# Antibody Fv variants against a Nudix hydrolase domain-containing protein

The target is a Nudix hydrolase domain-containing protein. The modelled site is a largely acidic surface made up of one face of a helix and the neighbouring loops and strands.

Target sequence: MDIRIAAYSVIVDGDRILLAHWNERGRSGWTLPGGGIEPGEDPVDAVVREIAEETGFEAETEELLGLDSKVIPAEERFALRSGPLHALRIVYRARVIGGILTNEVGGSTDEAAWFPLDGIPSHRVDLVDAALSMAGLTRG

Starting Fv: VH: QVQLVQSGAEVKKPGASVKVSCKAFGYNIAFHYIHWVRQAPGQGLEWVGWIFPSSGGTNYAQKFQGRVTMTRDTSISTAYMELSRLRSDDTAVYYCARKSGKYGILDIWGQGTMVTVSS VL: DIQMTQSPSSVSASVGDRVTIACRASESIENYLNWYQQRPGKAPQLLIVAASRLHSGVPSRFSGSGSGTDFTLTINSLQPEDFATYYCQQDDFGIITFGGGTKLEIK

Structure prediction before any mutation:
């Protein structure tokens, strides 16, 4: 079983949350800003890098919210692999300290946007709901 | 406009060291990987290593391990590469480039710095 | 380390020709391959992302294809400004490898 480790961010400003639109090889959905940790990269460095790449914002982490664990069956992976994928997803609370909202070019996301907590897009990955629960934001 | 601007050409003797600078304009250098790539005259591109300026974390190609040091000063949006114990085969143009996205594109390149090592 | 082999090392062609440049990885890199153009005396410029995605502003006569270990860059109607050296590049979790380059000479 392959293992993938990634770091993601919950960024809330007032009653709005920052999301990124993942779009890859015919699959799409709104997700948290974040992505895979590079070899030797600390999780906090990975998440601030991914926020900058995907949203244009400069950010810093405020706390670790939790760790989400999911097994993706082999038949649901992009390239068929010999086994399933165990995804470990580290979730941080973070805040914007600078930068300007900018869509990613040349990556796996194509849009970043703020959404009201009571109007989060229905076309979203399950990580968004798990992270809202970790952050105590499930009543919006 | 987003841009990387490098320090000027250098001529060095064998055994010396060189330090090349790479200053970012139009974005904050701290939050993107900076890669260093060199190109000897008439030759291909050779990866030297990277720095993540926020943390100062680095990774060097094995060929350069022990001779290269990458540093930064985020207050002036500048990354540095220092190569020591220079040899004639270190003569090359040294580029800095910003890496972006999961596919690892080098989307912004510096203009290059020619380093000539001769006796 | 993943090794990238480009072929041919050089090619001569006429304006209007179709030119194909190959890049082979020593092990599967899925579609994690990018192409660059480098004109004499200039820094490389991004052409193709993720094997086949044309970078913004790149003319449609350029195209990329392939996955796994075998990749191609095609120029369908060679123009005088296409005189340059072309490099494939991959990123294996922060370790970057370039192909050896293909010099395109206009005849």
């Amino acid at each position: 079983m392959d293992i993938r480790i990634a770091a993601y961010s919950v960024i809330v400003d007032g009653d709005r949350i920052l999301l990124a639109h993942w779009n890859e090889r015919g699959r799409s959905g709104w997700t948290l800003p974040g992505g895979g940790i590079e070899p030797g990269e600390d999780p906090v460095d990975a998440v601030v890098r991914e926020i900058a790449e995907e949203t244009g914002f400069e950010a810093e982490t405020e706390e670790l919210l939790g760790l989400d664990s999911k097994v993706i069956p082999a038949e649901e992976r992009f390239a068929l692999r010999s086994g399933p994928l165990h995804a470990l997803r580290i979730v941080y609370r973070a805040r914007v300290i600078g930068g300007i909202l900018t869509n990613e070019v040349g990556g796996s996301t194509d849009e970043a946007a703020w959404f009201p907590l009571d109007g989060i897009p229905s076309h979203r990955v399950d990580l968004v709901d798990a992270a809202l629960s970790m952050a105590g934001l499930t009543r919006g | 406009q987003v841009q990387l601007v490098q320090s000027g050409a250098e001529v060095k003797k064998p055994g010396a060291s060189v330090k090349v600078s790479c200053k970012a304009f139009g974005y904050n250098i701290a939050f993107h990987y900076i890669h260093w790539v060199r190109q000897a005259p008439g030759q291909g591109l050779e990866w030297v290593g990277w720095i993540f300026p926020s943390s100062g974390g680095t990774n060097y190609a094995q060929k350069f391990q022990g001779r290269v040091t990458m540093t930064r000063d985020t207050s002036i949006s500048t990354a540095y590469m220092e190569l020591s114990r220079l040899r004639s085969d270190d003569t090359a143009v040294y580029y800095c480039a910003r890496k972006s996205g999961k596919y690892g594109i080098l989307d912004i390149w510096g203009q290059g710095t020619m380093v000539t090592v001769s006796s | 380390d993943i090794q990238m082999t480009q072929s041919p090392s050089s090619v001569s062609a006429s304006v209007g020709d179709r030119v194909t440049i190959a890049c082979r990885a020593s092990e599967s890199i899925e579609n994690y391959l990018n192409w660059y153009q480098q004109r004499p005396g200039k820094a490389p410029q991004l052409l193709i992302v993720a094997a086949s995605r044309l970078h913004s502003g790149v003319p449609s006569r350029f195209s990329g294809s392939g996955s796994g270990t075998d990749f191609t860059l095609t120029i369908n109607s060679l123009q005088p400004e296409d005189f340059a050296t072309y490099y494939c590049q991959q990123d294996d979790f922060g370790i970057i490898t370039f192909g050896g380059g293909t010099k395109l000479e206009i005849k």

Numbering is sequential along each chain and follows no antibody scheme. Binder residues are marked VH or VL, and numbered residues without a chain label are the target's. All structures and effects described here come from computed predictions of the interface, and none is measured.

In the starting model, VH CDR-H1 and CDR-H2 lie along the target helix from Asp45 to Glu53. CDR-H3 reaches Glu24 and shares the Gly106 to Ser108 loop with VL, whose CDR-L3 sits by Glu38 and Pro39. Each variant makes one replacement in the incumbent, the best design so far, and is compared with it.

Variant 1. Glutamine in place of VH Ile105 gives a large predicted loss. The CDR-H3 isoleucine only grazes Val105 and Gly106, yet with glutamine the Fv cannot be placed reliably. A nonpolar side chain may be needed to support CDR-H3 beside this target loop.

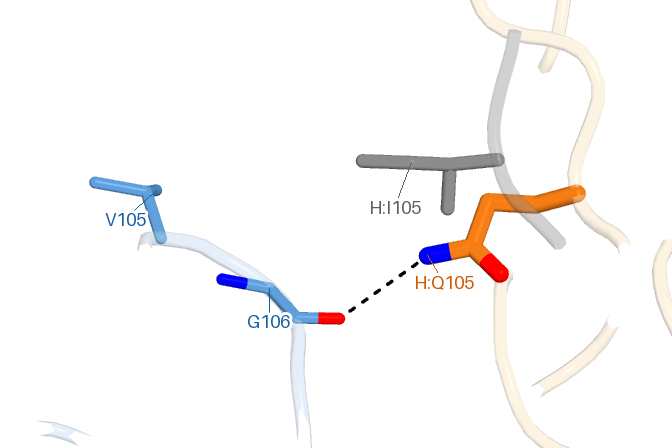
Glutamine in place of VH Ile105 near Val105 and Gly106, with the old side chain gray, the new one orange and target residues blue. These views use one predicted model apiece and draw its polar contacts as dashes; only those that persist from model to model count as bonds in the text.

Variant 2. With tyrosine in place of VH Gly101, the Fv underperforms badly in silico. The glycine, in CDR-H3, brushes Glu53 and Glu104, and the variant has no dependable modelled complex. The ring may lack room, or the loop may need glycine's backbone freedom.

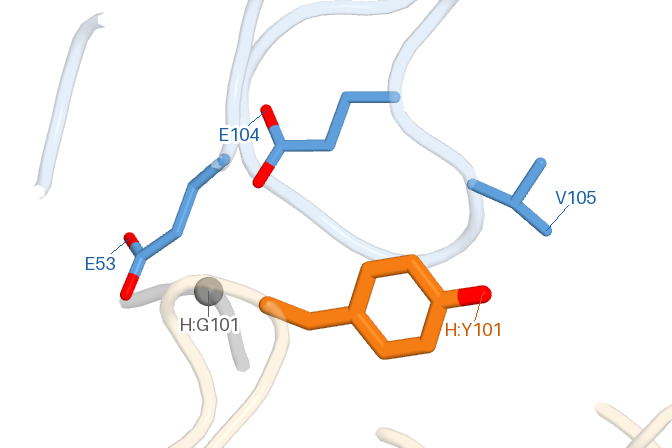
Tyrosine in place of VH Gly101, with Glu53, Glu104 and Val105.

Variant 3. Glutamate in place of VL Phe93 is expected to enhance affinity greatly, and this variant becomes the incumbent. Both side chains rest against Pro39 from CDR-L3, while elsewhere VH His32 loses its packing with Glu53. These contacts do not explain the gain. Possibly the position is exposed enough to suit a well-hydrated carboxylate better than a ring.

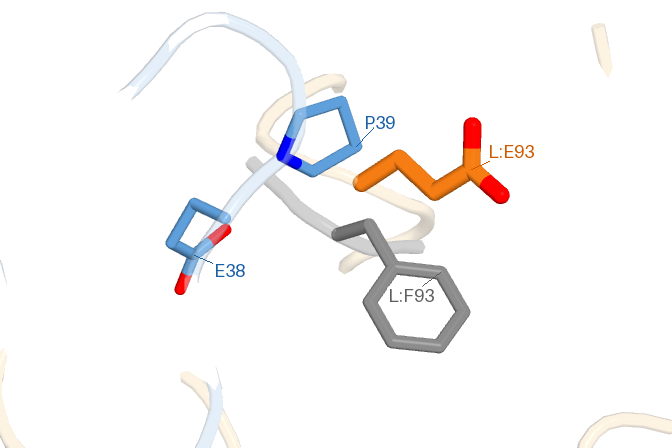
Glutamate in place of VL Phe93, beside Glu38 and Pro39.

Variant 4. Aspartate in place of VL Glu93 leaves predicted affinity about the same, so glutamate stays. The shorter acid still lies against Pro39, which suggests that the exact reach of the carboxylate matters little.

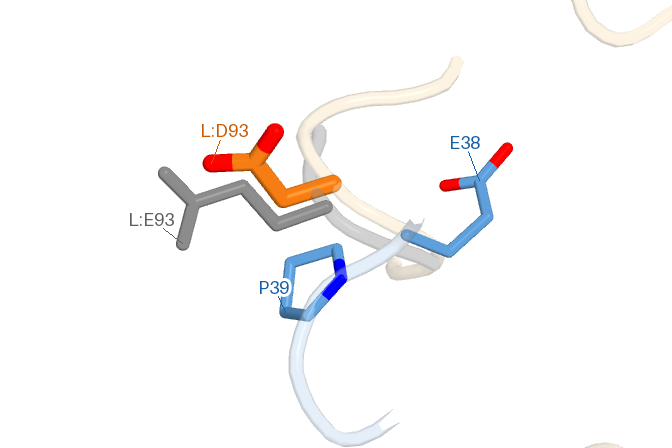
Aspartate in place of VL Glu93, beside Glu38 and Pro39.

Variant 5. Valine in place of VH Gly101 is expected to reduce affinity sharply. In the incumbent, the glycine backbone donates a hydrogen bond to Glu53, whereas the valine variant has no trustworthy placement. Valine is much smaller than tyrosine, so even modest bulk seems to obstruct this close approach.

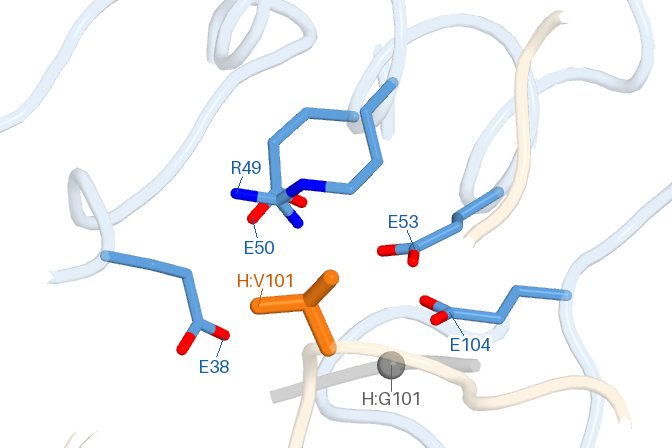
Valine in place of VH Gly101, laid onto the earlier design's pose, with Glu38, Arg49, Glu50, Glu53 and Glu104.

Variant 6. Tyrosine in place of VL Glu93 brings a large predicted loss. Packing against Pro39 persists, so that contact again fails to account for the result. Both acids fare much better here than either aromatic residue, pointing to a preference for negative charge or smaller size.

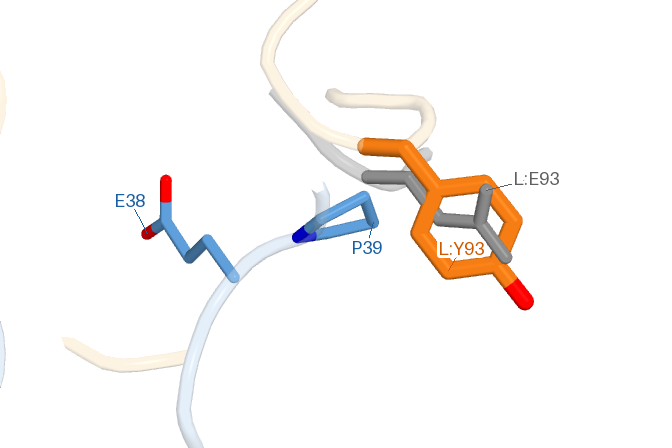
Tyrosine in place of VL Glu93, beside Glu38 and Pro39.

Variant 7. With glutamate in place of VL Asp91, the Fv is about level with the incumbent in silico, and aspartate is retained. Either acid at this CDR-L3 position sits close to the similarly charged Glu38. Lengthening the side chain presumably leaves any repulsion unrelieved.

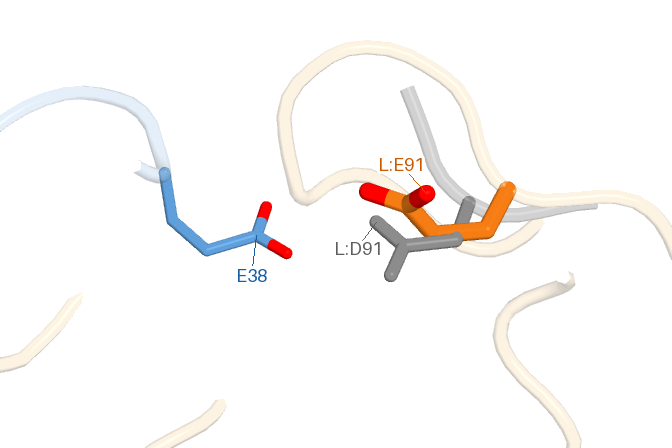
Glutamate in place of VL Asp91, near Glu38.

Variant 8. Glutamine in place of VL Val49 underperforms by a wide margin in silico. This framework valine lies against Gly106, and the variant's position on the target is uncertain. Glycine leaves the target backbone exposed, and a compact nonpolar group probably fits that surface better than a long, polar one.

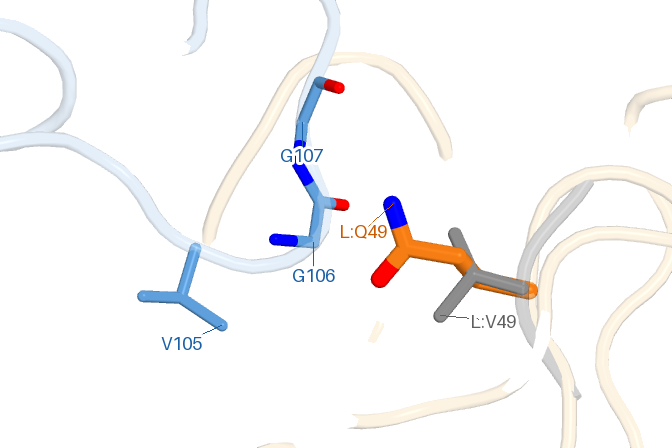
Glutamine in place of VL Val49, laid onto the earlier design's pose, with Val105, Gly106 and Gly107.

Variant 9. Phenylalanine in place of VH His32 yields a predicted gain and is carried forward. The CDR-H1 histidine meets only Ala52, while phenylalanine covers both Ala52 and Glu53. Its neighbour VH Tyr33 also gains packing against Glu38. The larger, less polar ring likely suits the alanine methyl and the aliphatic stem of the glutamate.

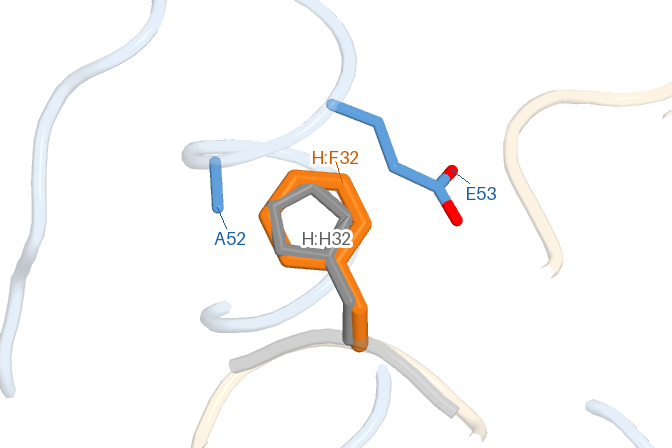
Phenylalanine in place of VH His32, with Ala52 and Glu53.

Variant 10. For tryptophan in place of VH Tyr33, the predicted loss is large. The CDR-H1 tyrosine nestles among Glu38, Glu41 and Arg49 and hydrogen-bonds to Glu41. No reliable complex emerges with tryptophan, which lacks the hydroxyl and may be too wide for the space.

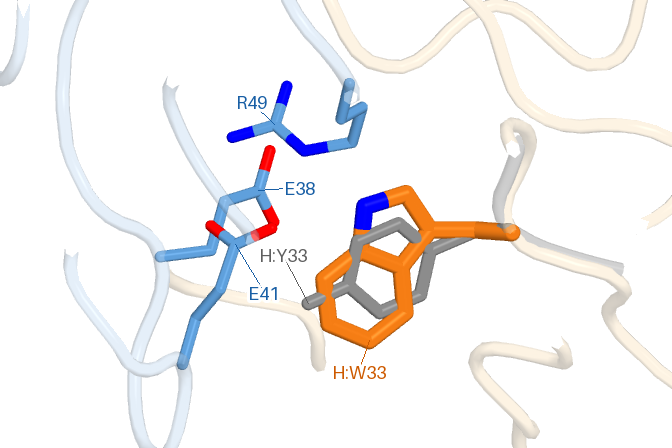
Tryptophan in place of VH Tyr33, with Glu38, Glu41 and Arg49.

Variant 11. Methionine in place of VH Phe52 is expected to reduce affinity. The CDR-H2 ring spans Asp45 and Arg49, one helical turn apart, but methionine keeps only the Arg49 contact. A flat, rigid side chain appears to cover this stretch better than a narrow, flexible one.

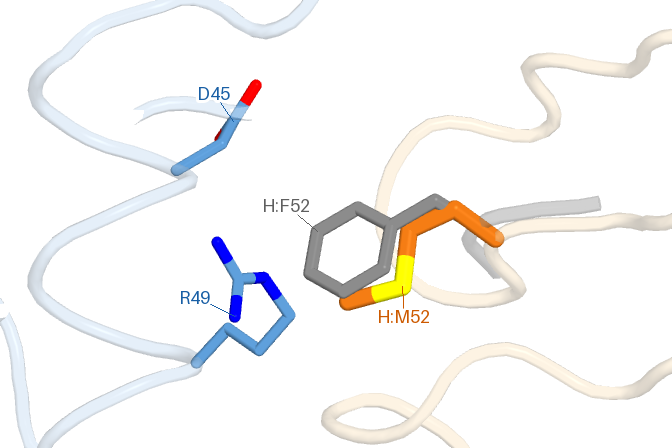
Methionine in place of VH Phe52, with Asp45 and Arg49.

Variant 12. With threonine in place of VL Arg53, the Fv underperforms severely in silico. The CDR-L2 arginine hydrogen-bonds to the backbone of Gly107, and without it the model settles on no convincing arrangement. Threonine can also donate a hydrogen bond but is probably too short to reach.

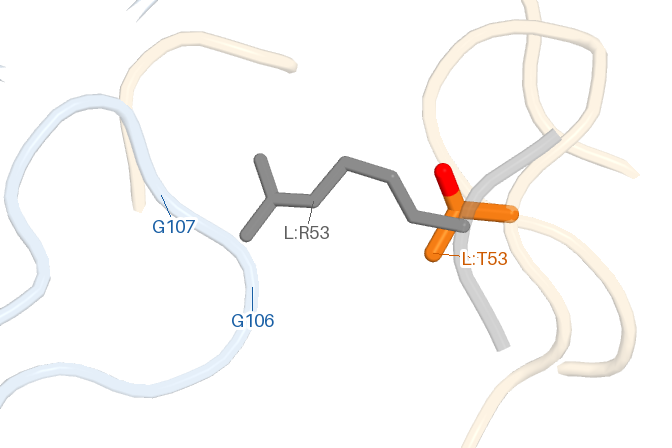
Threonine in place of VL Arg53, near Gly106 and Gly107.

Variant 13. Phenylalanine in place of VL Tyr32 is roughly neutral in silico and is not kept. The CDR-L1 tyrosine skims Arg25, while phenylalanine makes no consistent target contact. A salt bridge between VL Glu30 and Arg25 also disappears, suggesting that neither it nor the hydroxyl contributes much.

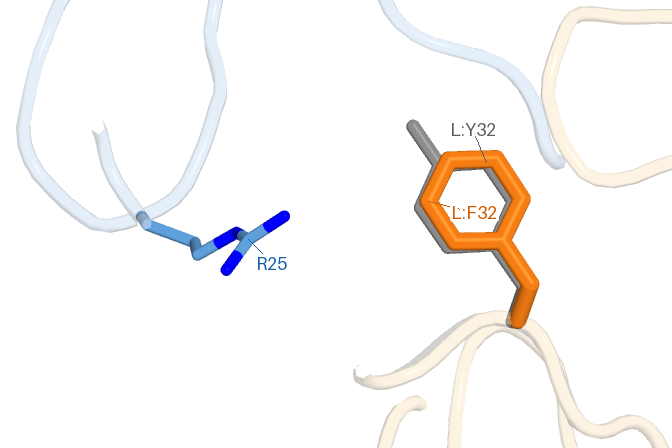
Phenylalanine in place of VL Tyr32, near Arg25.

Variant 14. Arginine in place of VH Ser54 outperforms the incumbent in silico, and this variant takes over. The CDR-H2 serine hardly reaches Asp45, whereas arginine forms a salt bridge with it and lies against Val48. A long cationic side chain plausibly suits an acid next to a nonpolar patch. The gain comes despite the loss of the salt bridge between VH Lys99 and Glu38.

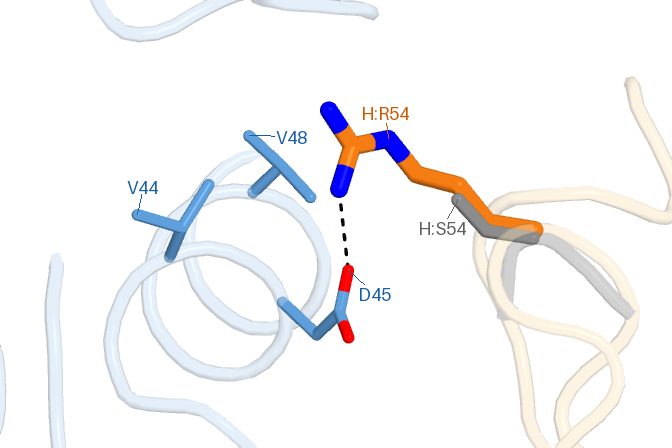
Arginine in place of VH Ser54, with Val44, Asp45 and Val48.

Variant 15. Asparagine in place of VH Ser100 results in a predicted loss. The CDR-H3 serine lightly touches Glu53, and asparagine makes similarly faint contact with Glu53 and Glu104. VH Lys99 even regains its salt bridge to Glu38, so the contacts leave the loss unexplained. The loop may simply favor a small residue here.

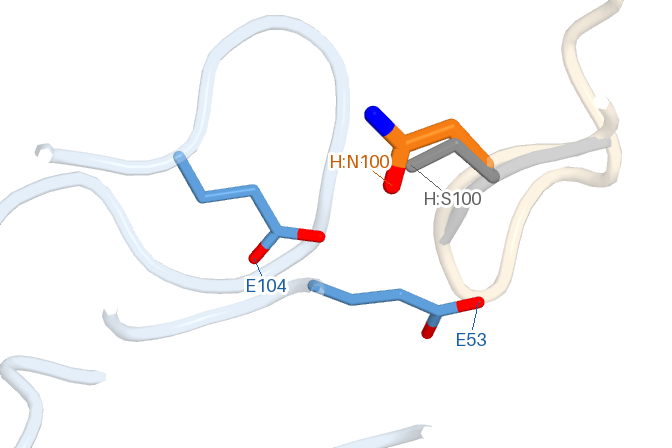
Asparagine in place of VH Ser100, near Glu53 and Glu104.

Variant 16. Asparagine in place of VH Lys99 is expected to reduce affinity greatly. In the incumbent this CDR-H3 lysine has only glancing contact with Glu38 and Glu53, yet the variant cannot be positioned with confidence. Its positive charge may offset the surrounding acids even without a salt bridge, or the side chain may help shape the loop.

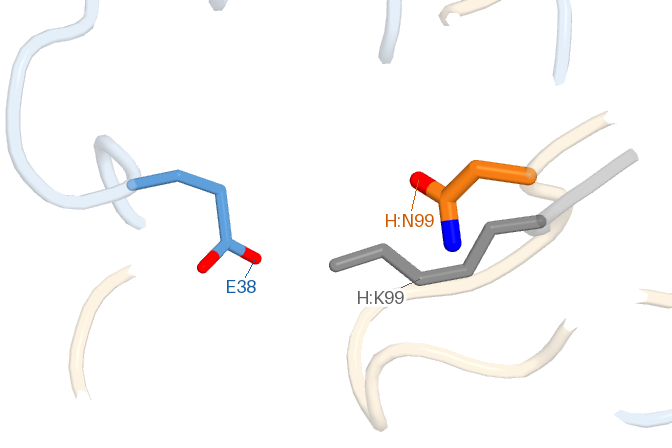
Asparagine in place of VH Lys99, near Glu38.

Variant 17. Lysine in place of VL Gly94 makes no appreciable predicted difference, and the incumbent stands. The CDR-L3 glycine grazes Glu38, while lysine leans on Pro39. It forms no salt bridge with Glu38, which may be why the added charge earns nothing.

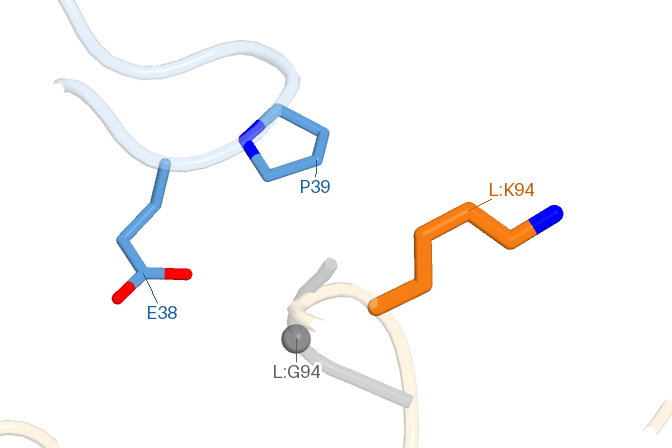
Lysine in place of VL Gly94, beside Glu38 and Pro39.

The best design overall is variant 14, which carries VL Glu93, VH Phe32 and VH Arg54. It far outperforms the starting Fv in silico, and its interface is predicted with confidence.

Final Fv: VH: QVQLVQSGAEVKKPGASVKVSCKAFGYNIAFFYIHWVRQAPGQGLEWVGWIFPRSGGTNYAQKFQGRVTMTRDTSISTAYMELSRLRSDDTAVYYCARKSGKYGILDIWGQGTMVTVSS VL: DIQMTQSPSSVSASVGDRVTIACRASESIENYLNWYQQRPGKAPQLLIVAASRLHSGVPSRFSGSGSGTDFTLTINSLQPEDFATYYCQQDDEGIITFGGGTKLEIK

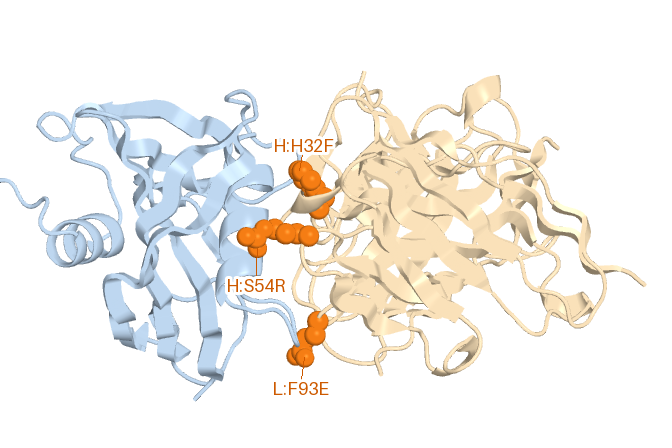
The whole final complex, with the target pale blue, the binder pale orange and the side chains that differ from the start as orange spheres.

Against the target helix, the predictions favor aromatic rings with a long positive side chain alongside. VH Phe32 covers Ala52 and Glu53, VH Phe52 spans Asp45 and Arg49, and VH Arg54 pairs with Asp45. VH Tyr33 adds packing on Arg49 and a hydrogen bond to Glu41. At the loop around Gly106, they favor nonpolar VH Ile105 and VL Val49, with VL Arg53 reaching the target backbone. CDR-H3 does best with a positive VH Lys99, a small VH Ser100 and no side chain at VH Gly101, while VL position 93 prefers either acid.

The final model also has VH Asn28 and VH Phe31 on Glu58, VH Lys102 and VH Tyr103 on Glu24, and VL Glu30 paired with Arg81, although no variant tests their importance.

The predictions argue against added bulk at VH 33, 100 or 101, methionine at VH 52, glutamine at VH 105 or VL 49, short neutral residues at VH 99 or VL 53, and aromatic rings at VL 93. VL positions 32, 91 and 94 tolerate the replacements tried, with no predicted benefit.